The starting design is a helical minibinder of 66 residues, set against a HigA2-like helix-turn-helix domain-containing protein from unclassified Elusimicrobiota. All structures and binding outcomes described here are computed rather than measured.

Target sequence: MMFSPEEAQTIRNRRVKSPRPPRIQQDLLEARQLKDRLEKTPGLTKTALAAELGISRFELILRLNLLRLAPEIQAEIAAMPPSVSVRCQISKRALRNIAVISDSARQKIEFNRLLGSEG

Starting binder sequence: RPLTEREMRILKGLGMMMIDGIAPGEDLSAEEVEERYGVKPEEEEALPDDVLDKVPEVAEELRKAA

Here is the predicted structure of the unmutated complex.
């Protein structure tokens, strides 16, 4: 019933070898799906959706808040290629912080700072 | 309607968490959240949805004031 050593190594190698979408790209897709659900399902509340997901309403709002990012920033995130590198470039926390900024020009400045600091 | 002092305190705490990008349960325990931000889980749960929906606006105002 246990995986053989070769099977265990193969499973581990798939994870290392397979390129993975950036985590922040997946977070953005999730935020869009959640917003679509709230808009398209009459009577669905954040209370009910958060309960369905098993998270707090604040966590739900935090996830949705990524959509406050300027469309240009969202497009740059969506265009990021899958990576086989383990080097982390942009953290979820940094993006959440930028999303609080209401001014799109200021958001772009801060986002470009994050991209430059990776360099 | 005008927000109570309690509601405003809770919203300010949640707004600061949003500025810091803190996800409760992922980054900090409920006890750490209460110590740093002054918000208990039951206080958040007790807020009406329309009040809780003000968190992004409050966070923006707090960020501008800094």

The binder meets the target mainly through helices 1 and 4. Its Leu14, Met17, Met18, Pro24, Glu44 and Val55 gather around the target's Phe58. The binder's backbone at positions 19 to 21 hydrogen-bonds to the target's Asn97, Arg93 and Arg96, and at 44, 45 and 47 to the target's Arg57. Helix 4 lies across the target's Ile61 and Val100, while its Asp49, Asp53 and Glu60 form salt bridges with the target's Arg57, Lys46 and Arg68, respectively. Each variant is compared with the template, the best design up to that point.

## Variant 1: L47E

With L47E, predicted affinity falls far below the template's. The binder's Leu47 sits in the loop before helix 4 and hydrogen-bonds through its backbone to the target's Arg57. Glutamate could in principle keep that bond, but the variant has no reliable docked position. The leucine side chain may be needed to hold the loop in shape.

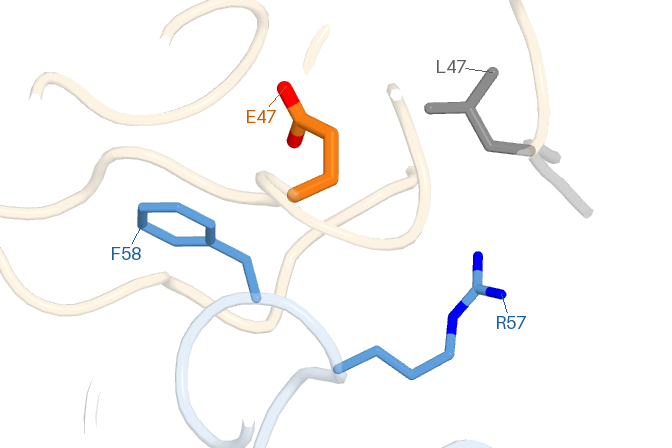
L47E is laid onto the template's pose near the target's Arg57 and Phe58, with the old side chain gray, the new one orange and target residues blue. Throughout, dashed lines are the polar contacts of just the one model drawn; a bond that most other predictions lack is treated as absent in the text.

## Variant 2: L14E

Introducing L14E into the binder sharply decreases its predicted affinity. Leu14, in helix 1, rests against the target's Phe58, and with glutamate there the complex cannot be modelled with confidence. A carboxylate is probably costly to strip of water beside an aromatic ring.

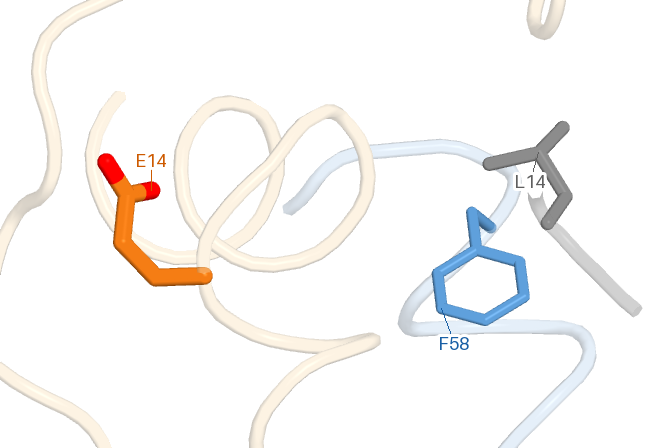
L14E is overlaid on the template's pose beside the target's Phe58.

## Variant 3: A59M

A59M leaves predicted affinity about where it was. Methionine touches the target's Val100 from helix 4, as alanine does. Around it, contacts are traded: the binder's Asp27 gains a salt bridge to the target's Arg96, for example, while the binder's Glu60 loses its hydrogen bond to the target's Ser102 and Met18 leaves that same valine. The changes appear to cancel, and the starting design remains the template.

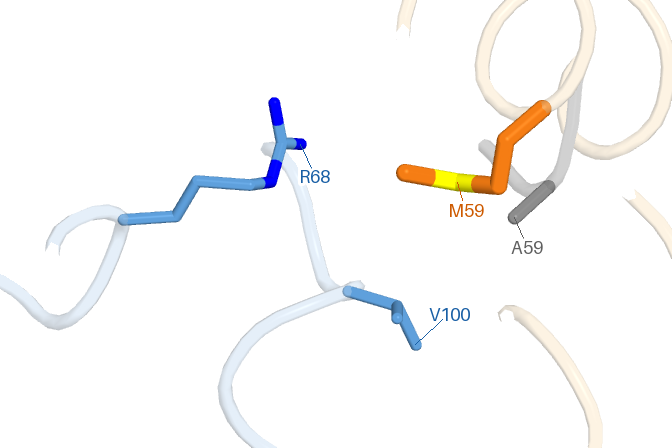
A59M is shown with the target's Arg68 and Val100.

## Variant 4: M18L

Following M18L, the modelled complex is about equally stable. Leucine reaches the same target residues from helix 1 as methionine: Phe58, Leu62, Asn65 and Val100. The target's Arg93 exchanges a hydrogen bond with the backbone of the binder's Asp20 for a salt bridge with Asp27. Either bulky nonpolar side chain seems to fill this space, and Met18 stays.

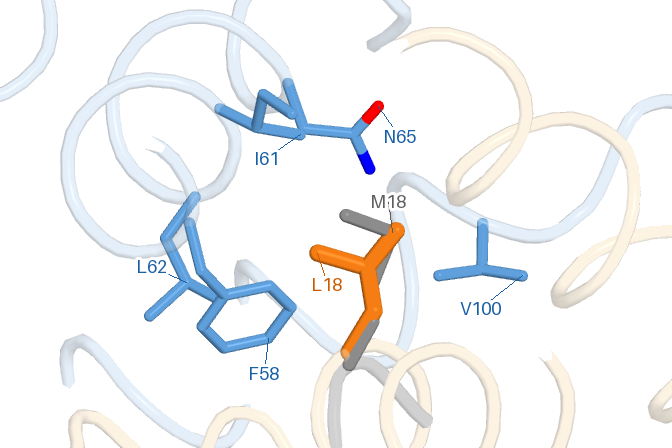
M18L is shown among the target's Phe58, Ile61, Leu62, Asn65 and Val100.

## Variant 5: E5K

E5K is predicted to improve binding. Neither glutamate nor lysine at this helix 1 position makes a lasting contact with the target, so the effect is presumably indirect. The new contacts come from the loop after that helix, where the binder's Ile22, Ala23 and Glu26 engage the target's Arg93, Glu59 and Arg96, respectively. The charge reversal may help this loop settle, though the contacts do not show how. The E5K design becomes the template.

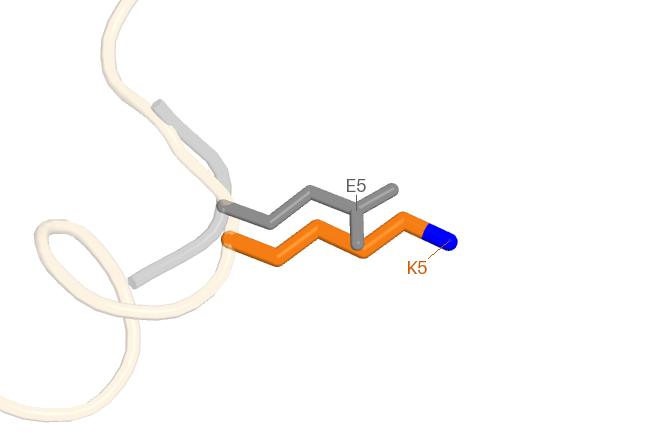
E5K is shown with no target residue close enough to be drawn.

## Variant 6: D53N

Within the binder, D53N does not appreciably alter predicted affinity. On helix 4, aspartate's salt bridge with the target's Lys46 becomes a hydrogen bond from asparagine. The negative charge seems to add little here, and the template keeps Asp53.

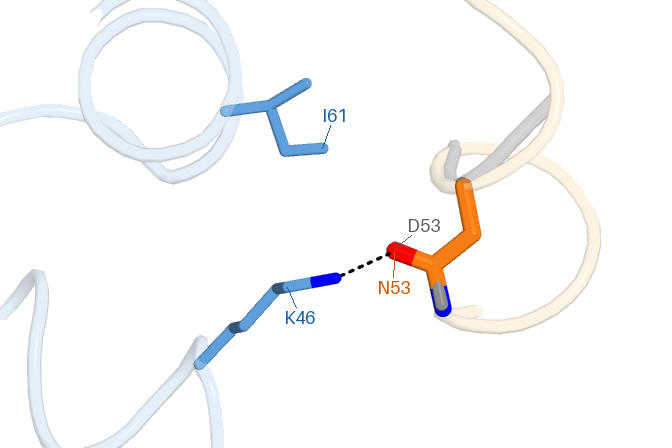
D53N is shown with the target's Lys46 and Ile61.

## Variant 7: L14N

With L14N, predicted affinity is greatly diminished. Where leucine lies against the target's Phe58, asparagine gives no dependable binding pose. Since this amide is uncharged, polarity itself, rather than charge alone, is the likely problem at the binder's position 14.

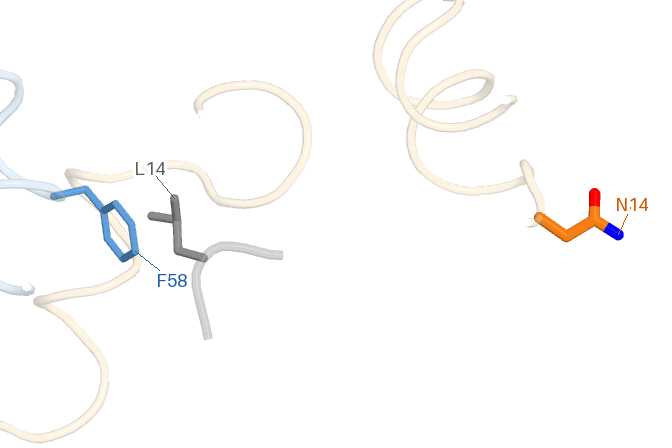
L14N is placed on the template's pose next to the target's Phe58.

## Variant 8: L14M

Introducing L14M decreases predicted affinity, though less severely than the polar substitutions. Methionine keeps the contact with the target's Phe58, but the binder's Ile22 comes away from the target's Arg93. A nonpolar chain appears sufficient to preserve the pose, while leucine's branched shape may fit better.

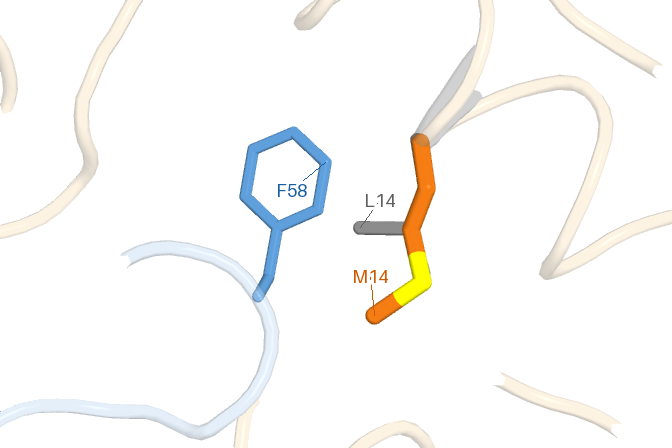
L14M is shown against the target's Phe58.

## Variant 9: M18S

M18S greatly weakens predicted affinity for the target. Serine still touches the target's Phe58 but gives up methionine's contacts with Leu62, Asn65 and Val100. Given that leucine is tolerated, the binder's position 18 seems to need enough nonpolar bulk to span these residues.

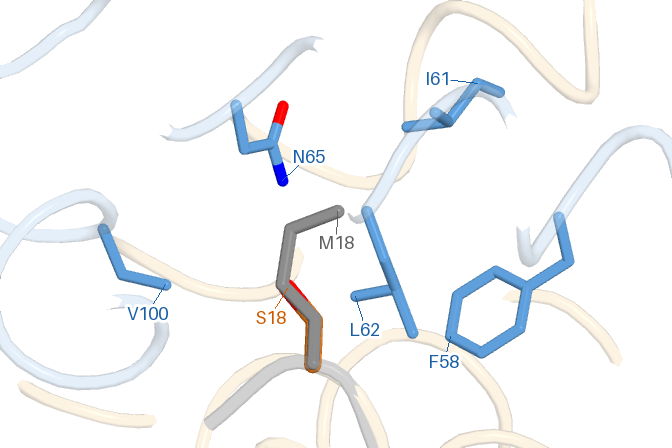
M18S is shown with the target's Phe58, Ile61, Leu62, Asn65 and Val100.

## Variant 10: V55R

Following V55R, the complex is predicted to be much less stable. The binder's Val55 meets the target's Phe58 from helix 4, and the arginine variant finds no convincing placement on the target. A long, charged side chain probably disrupts the compact nonpolar cluster around the ring.

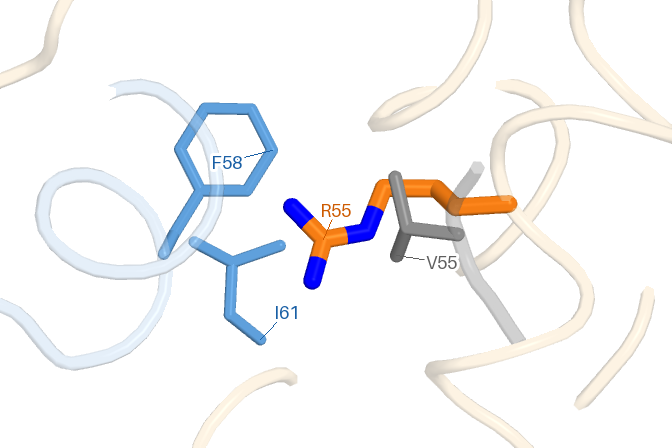
V55R is superimposed on the template's pose near the target's Phe58 and Ile61.

## Variant 11: I19Y

I19Y is expected to impair binding severely. The backbone hydrogen bond from this helix 1 position to the target's Asn97 survives, but the binder's Ala23 and Pro56 lose the target's Glu59 and Ile61. The binder's Arg63 also comes near the target's Arg106, a like charge. The larger ring may shift the binder, at a cost that gains elsewhere, such as a salt bridge from its Asp27 to the target's Arg96, do not repay.

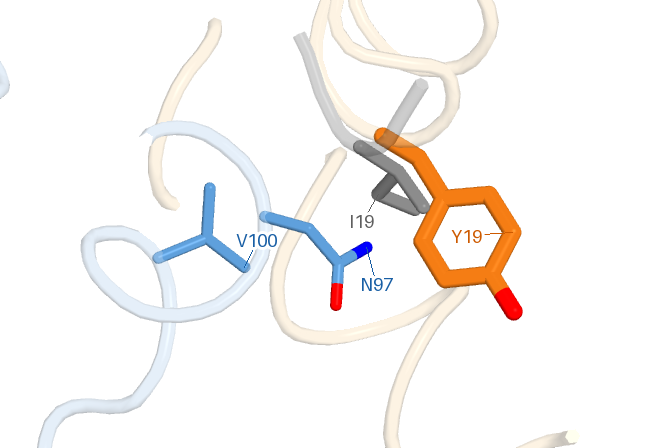
I19Y is shown with the target's Asn97 and Val100.

## Variant 12: E44D

The E44D change markedly decreases the binder's predicted affinity. In the template, Glu44 of helix 3 hydrogen-bonds to the target's Ser56, Arg57 and the backbone of Phe58, and also lies against Phe58. Aspartate keeps most of this and adds a bond to the Arg57 backbone, but loses Ser56. The binder's Ala23 and Arg63 also part from the target's Glu59 and Val100. With the charge unchanged, the shorter reach is the likely cause, perhaps pulling the binder out of position.

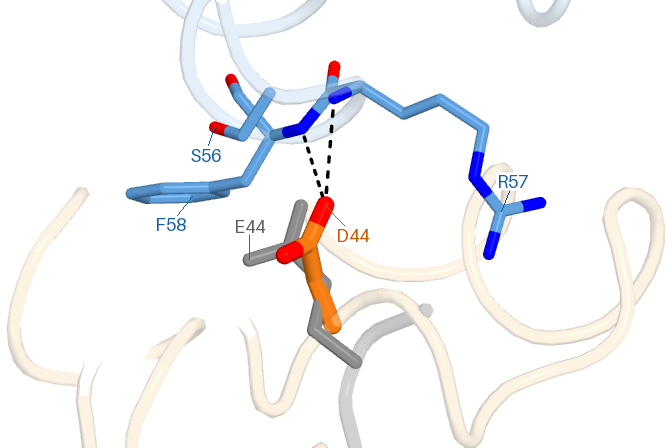
E44D is shown with the target's Ser56, Arg57 and Phe58.

## Variant 13: L14A

With L14A, predicted affinity is diminished relative to the template. Alanine still touches the target's Phe58, but the binder's Ile22 and Glu44 lose their contacts with the target's Arg93 and Ser56. Like methionine, it does less harm than the polar residues, suggesting that nonpolar character maintains the pose and leucine's size and shape refine it.

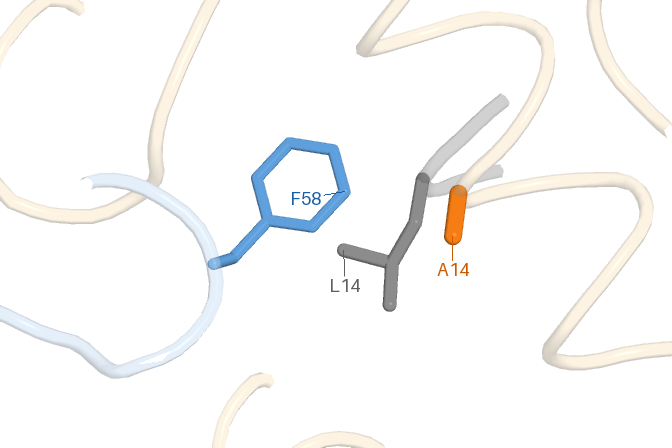
L14A is shown beside the target's Phe58.

## Variant 14: D53T

Introducing D53T leaves predicted affinity essentially unchanged. Threonine gives up the salt bridge to the target's Lys46 and makes no persistent contact in its place, and the binder's Ile22 leaves the target's Arg93. Together with D53N, this suggests that the salt bridge is dispensable. It also cautions against blaming the losses at position 14 on Ile22 alone. The template is unchanged.

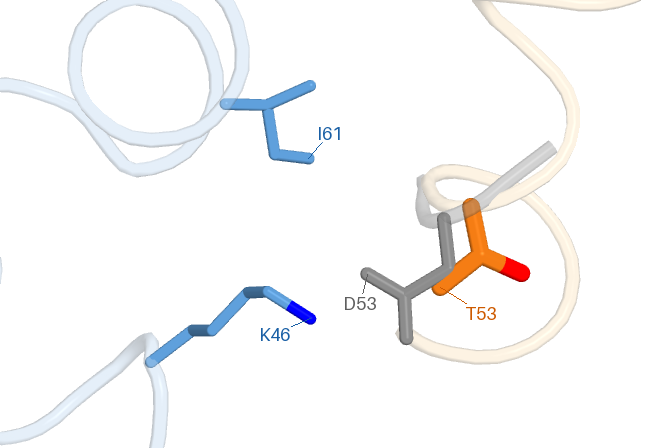
D53T is shown with the target's Lys46 and Ile61.

## Variant 15: A59M

A59M, now made on the E5K template, strongly weakens predicted affinity. As before, methionine touches the target's Val100, and the binder gains the Asp27 salt bridge and loses the Glu60 hydrogen bond. This time the binder's Ala23 and Glu26 also lose the target's Glu59 and Arg96, contacts that arrive with E5K. The added bulk may be acceptable in the starting arrangement yet conflict with this one, so a neutral mutation need not stay neutral on a new template.

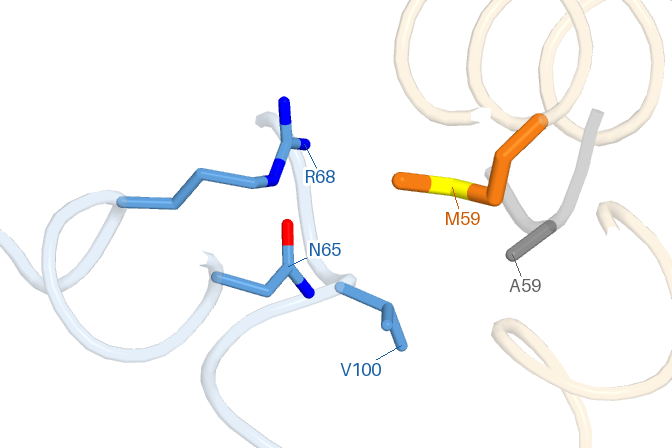
A59M is shown with the target's Asn65, Arg68 and Val100.

## Variant 16: A23S

Following A23S, the modelled complex is more stable. In the loop after helix 1, alanine simply touches the target's Glu59, whereas serine hydrogen-bonds to both Glu59 and Arg96. A small hydroxyl that can donate and accept hydrogen bonds plausibly suits the gap between these opposite charges. The binder's Met18 also gains the target's Ile61, although its Glu26 and Glu44 lose their links to the target's Arg96 and Ser56. E5K/A23S becomes the template.

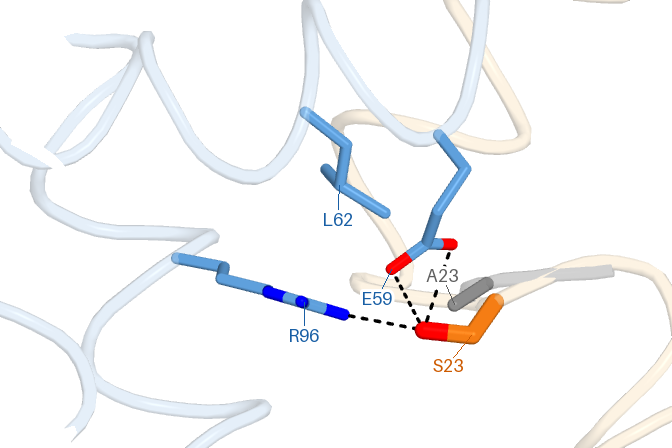
A23S is shown with the target's Glu59, Leu62 and Arg96.

## Variant 17: S23Y

S23Y is predicted to impair binding heavily. Tyrosine lies against the target's Glu59, Leu62 and Arg96 but makes neither of serine's hydrogen bonds, and the binder's Met18 loses the target's Ile61. The ring probably crowds the site and carries its hydroxyl too far out to serve the same role.

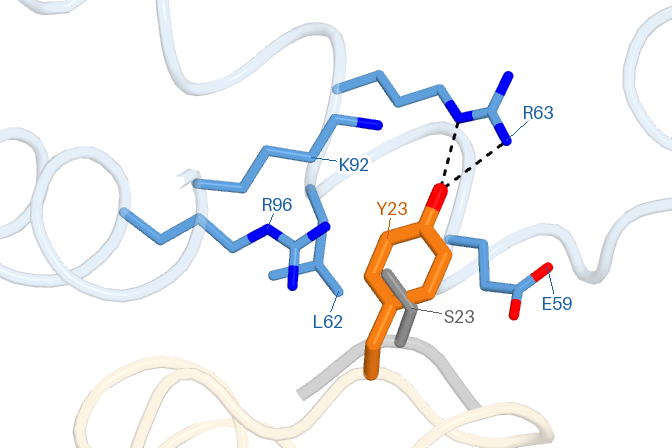
S23Y is shown with the target's Glu59, Leu62, Arg63, Lys92 and Arg96.

## Variant 18: I19N

Within the binder, I19N greatly decreases predicted affinity. Asparagine only grazes the target's Asn97 and Val100, and the backbone hydrogen bond to Asn97 is gone. The binder's Met18, Gly21 and Ala59 also lose contacts with the target's Ile61, Arg96 and Val100, respectively. As tyrosine also fares badly, isoleucine's compact nonpolar shape may be what positions this end of helix 1.

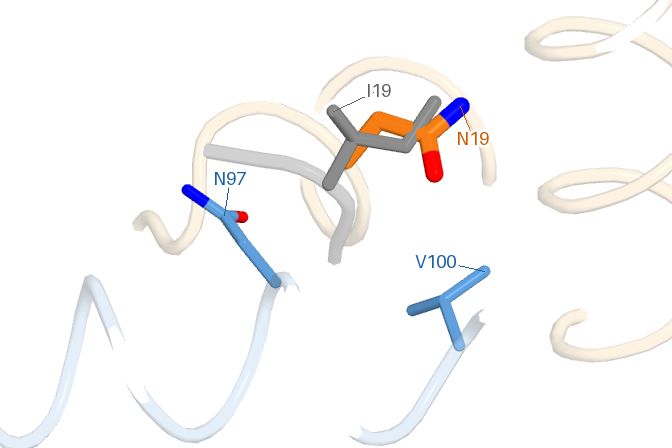
I19N is shown with the target's Asn97 and Val100.

## What the predictions favor

The best design overall is E5K/A23S. It is predicted to bind far better than the starting design, with a confidently modelled interface.

Final binder sequence: RPLTKREMRILKGLGMMMIDGISPGEDLSAEEVEERYGVKPEEEEALPDDVLDKVPEVAEELRKAA

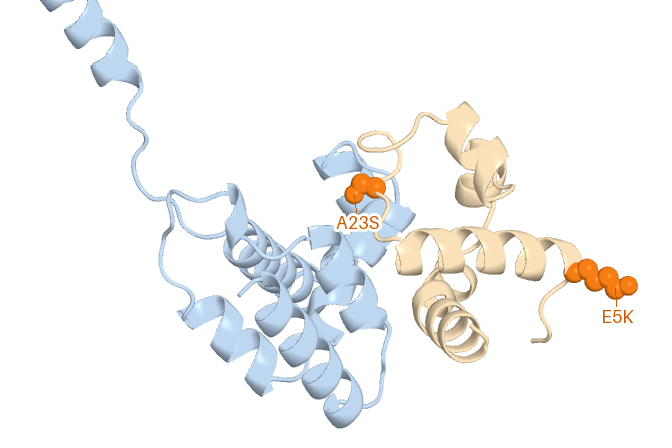
The final complex is shown with the target pale blue, the binder pale orange and the side chains that differ from the start as orange spheres.

The predictions favor a nonpolar enclosure for the target's Phe58. On the binder, that means leucine at 14, methionine or leucine at 18 to reach across to the target's Leu62 and Val100, and valine rather than arginine at 55. Every polar or charged replacement tried at these positions carries a large predicted penalty.

Around that center, the predictions favor a small hydroxyl at the binder's position 23, bridging the target's Glu59 and Arg96, and the full length of glutamate at 44, beside the target's Arg57 and Phe58. The binder's Ile19 and Leu47 are best kept even though they bond to the target through their backbones. Lysine is preferred to glutamate at position 5, apparently indirectly, while position 53 accepts aspartate, asparagine or threonine. Extra bulk is best avoided at 19 and 23, and at 59 once Lys5 is present.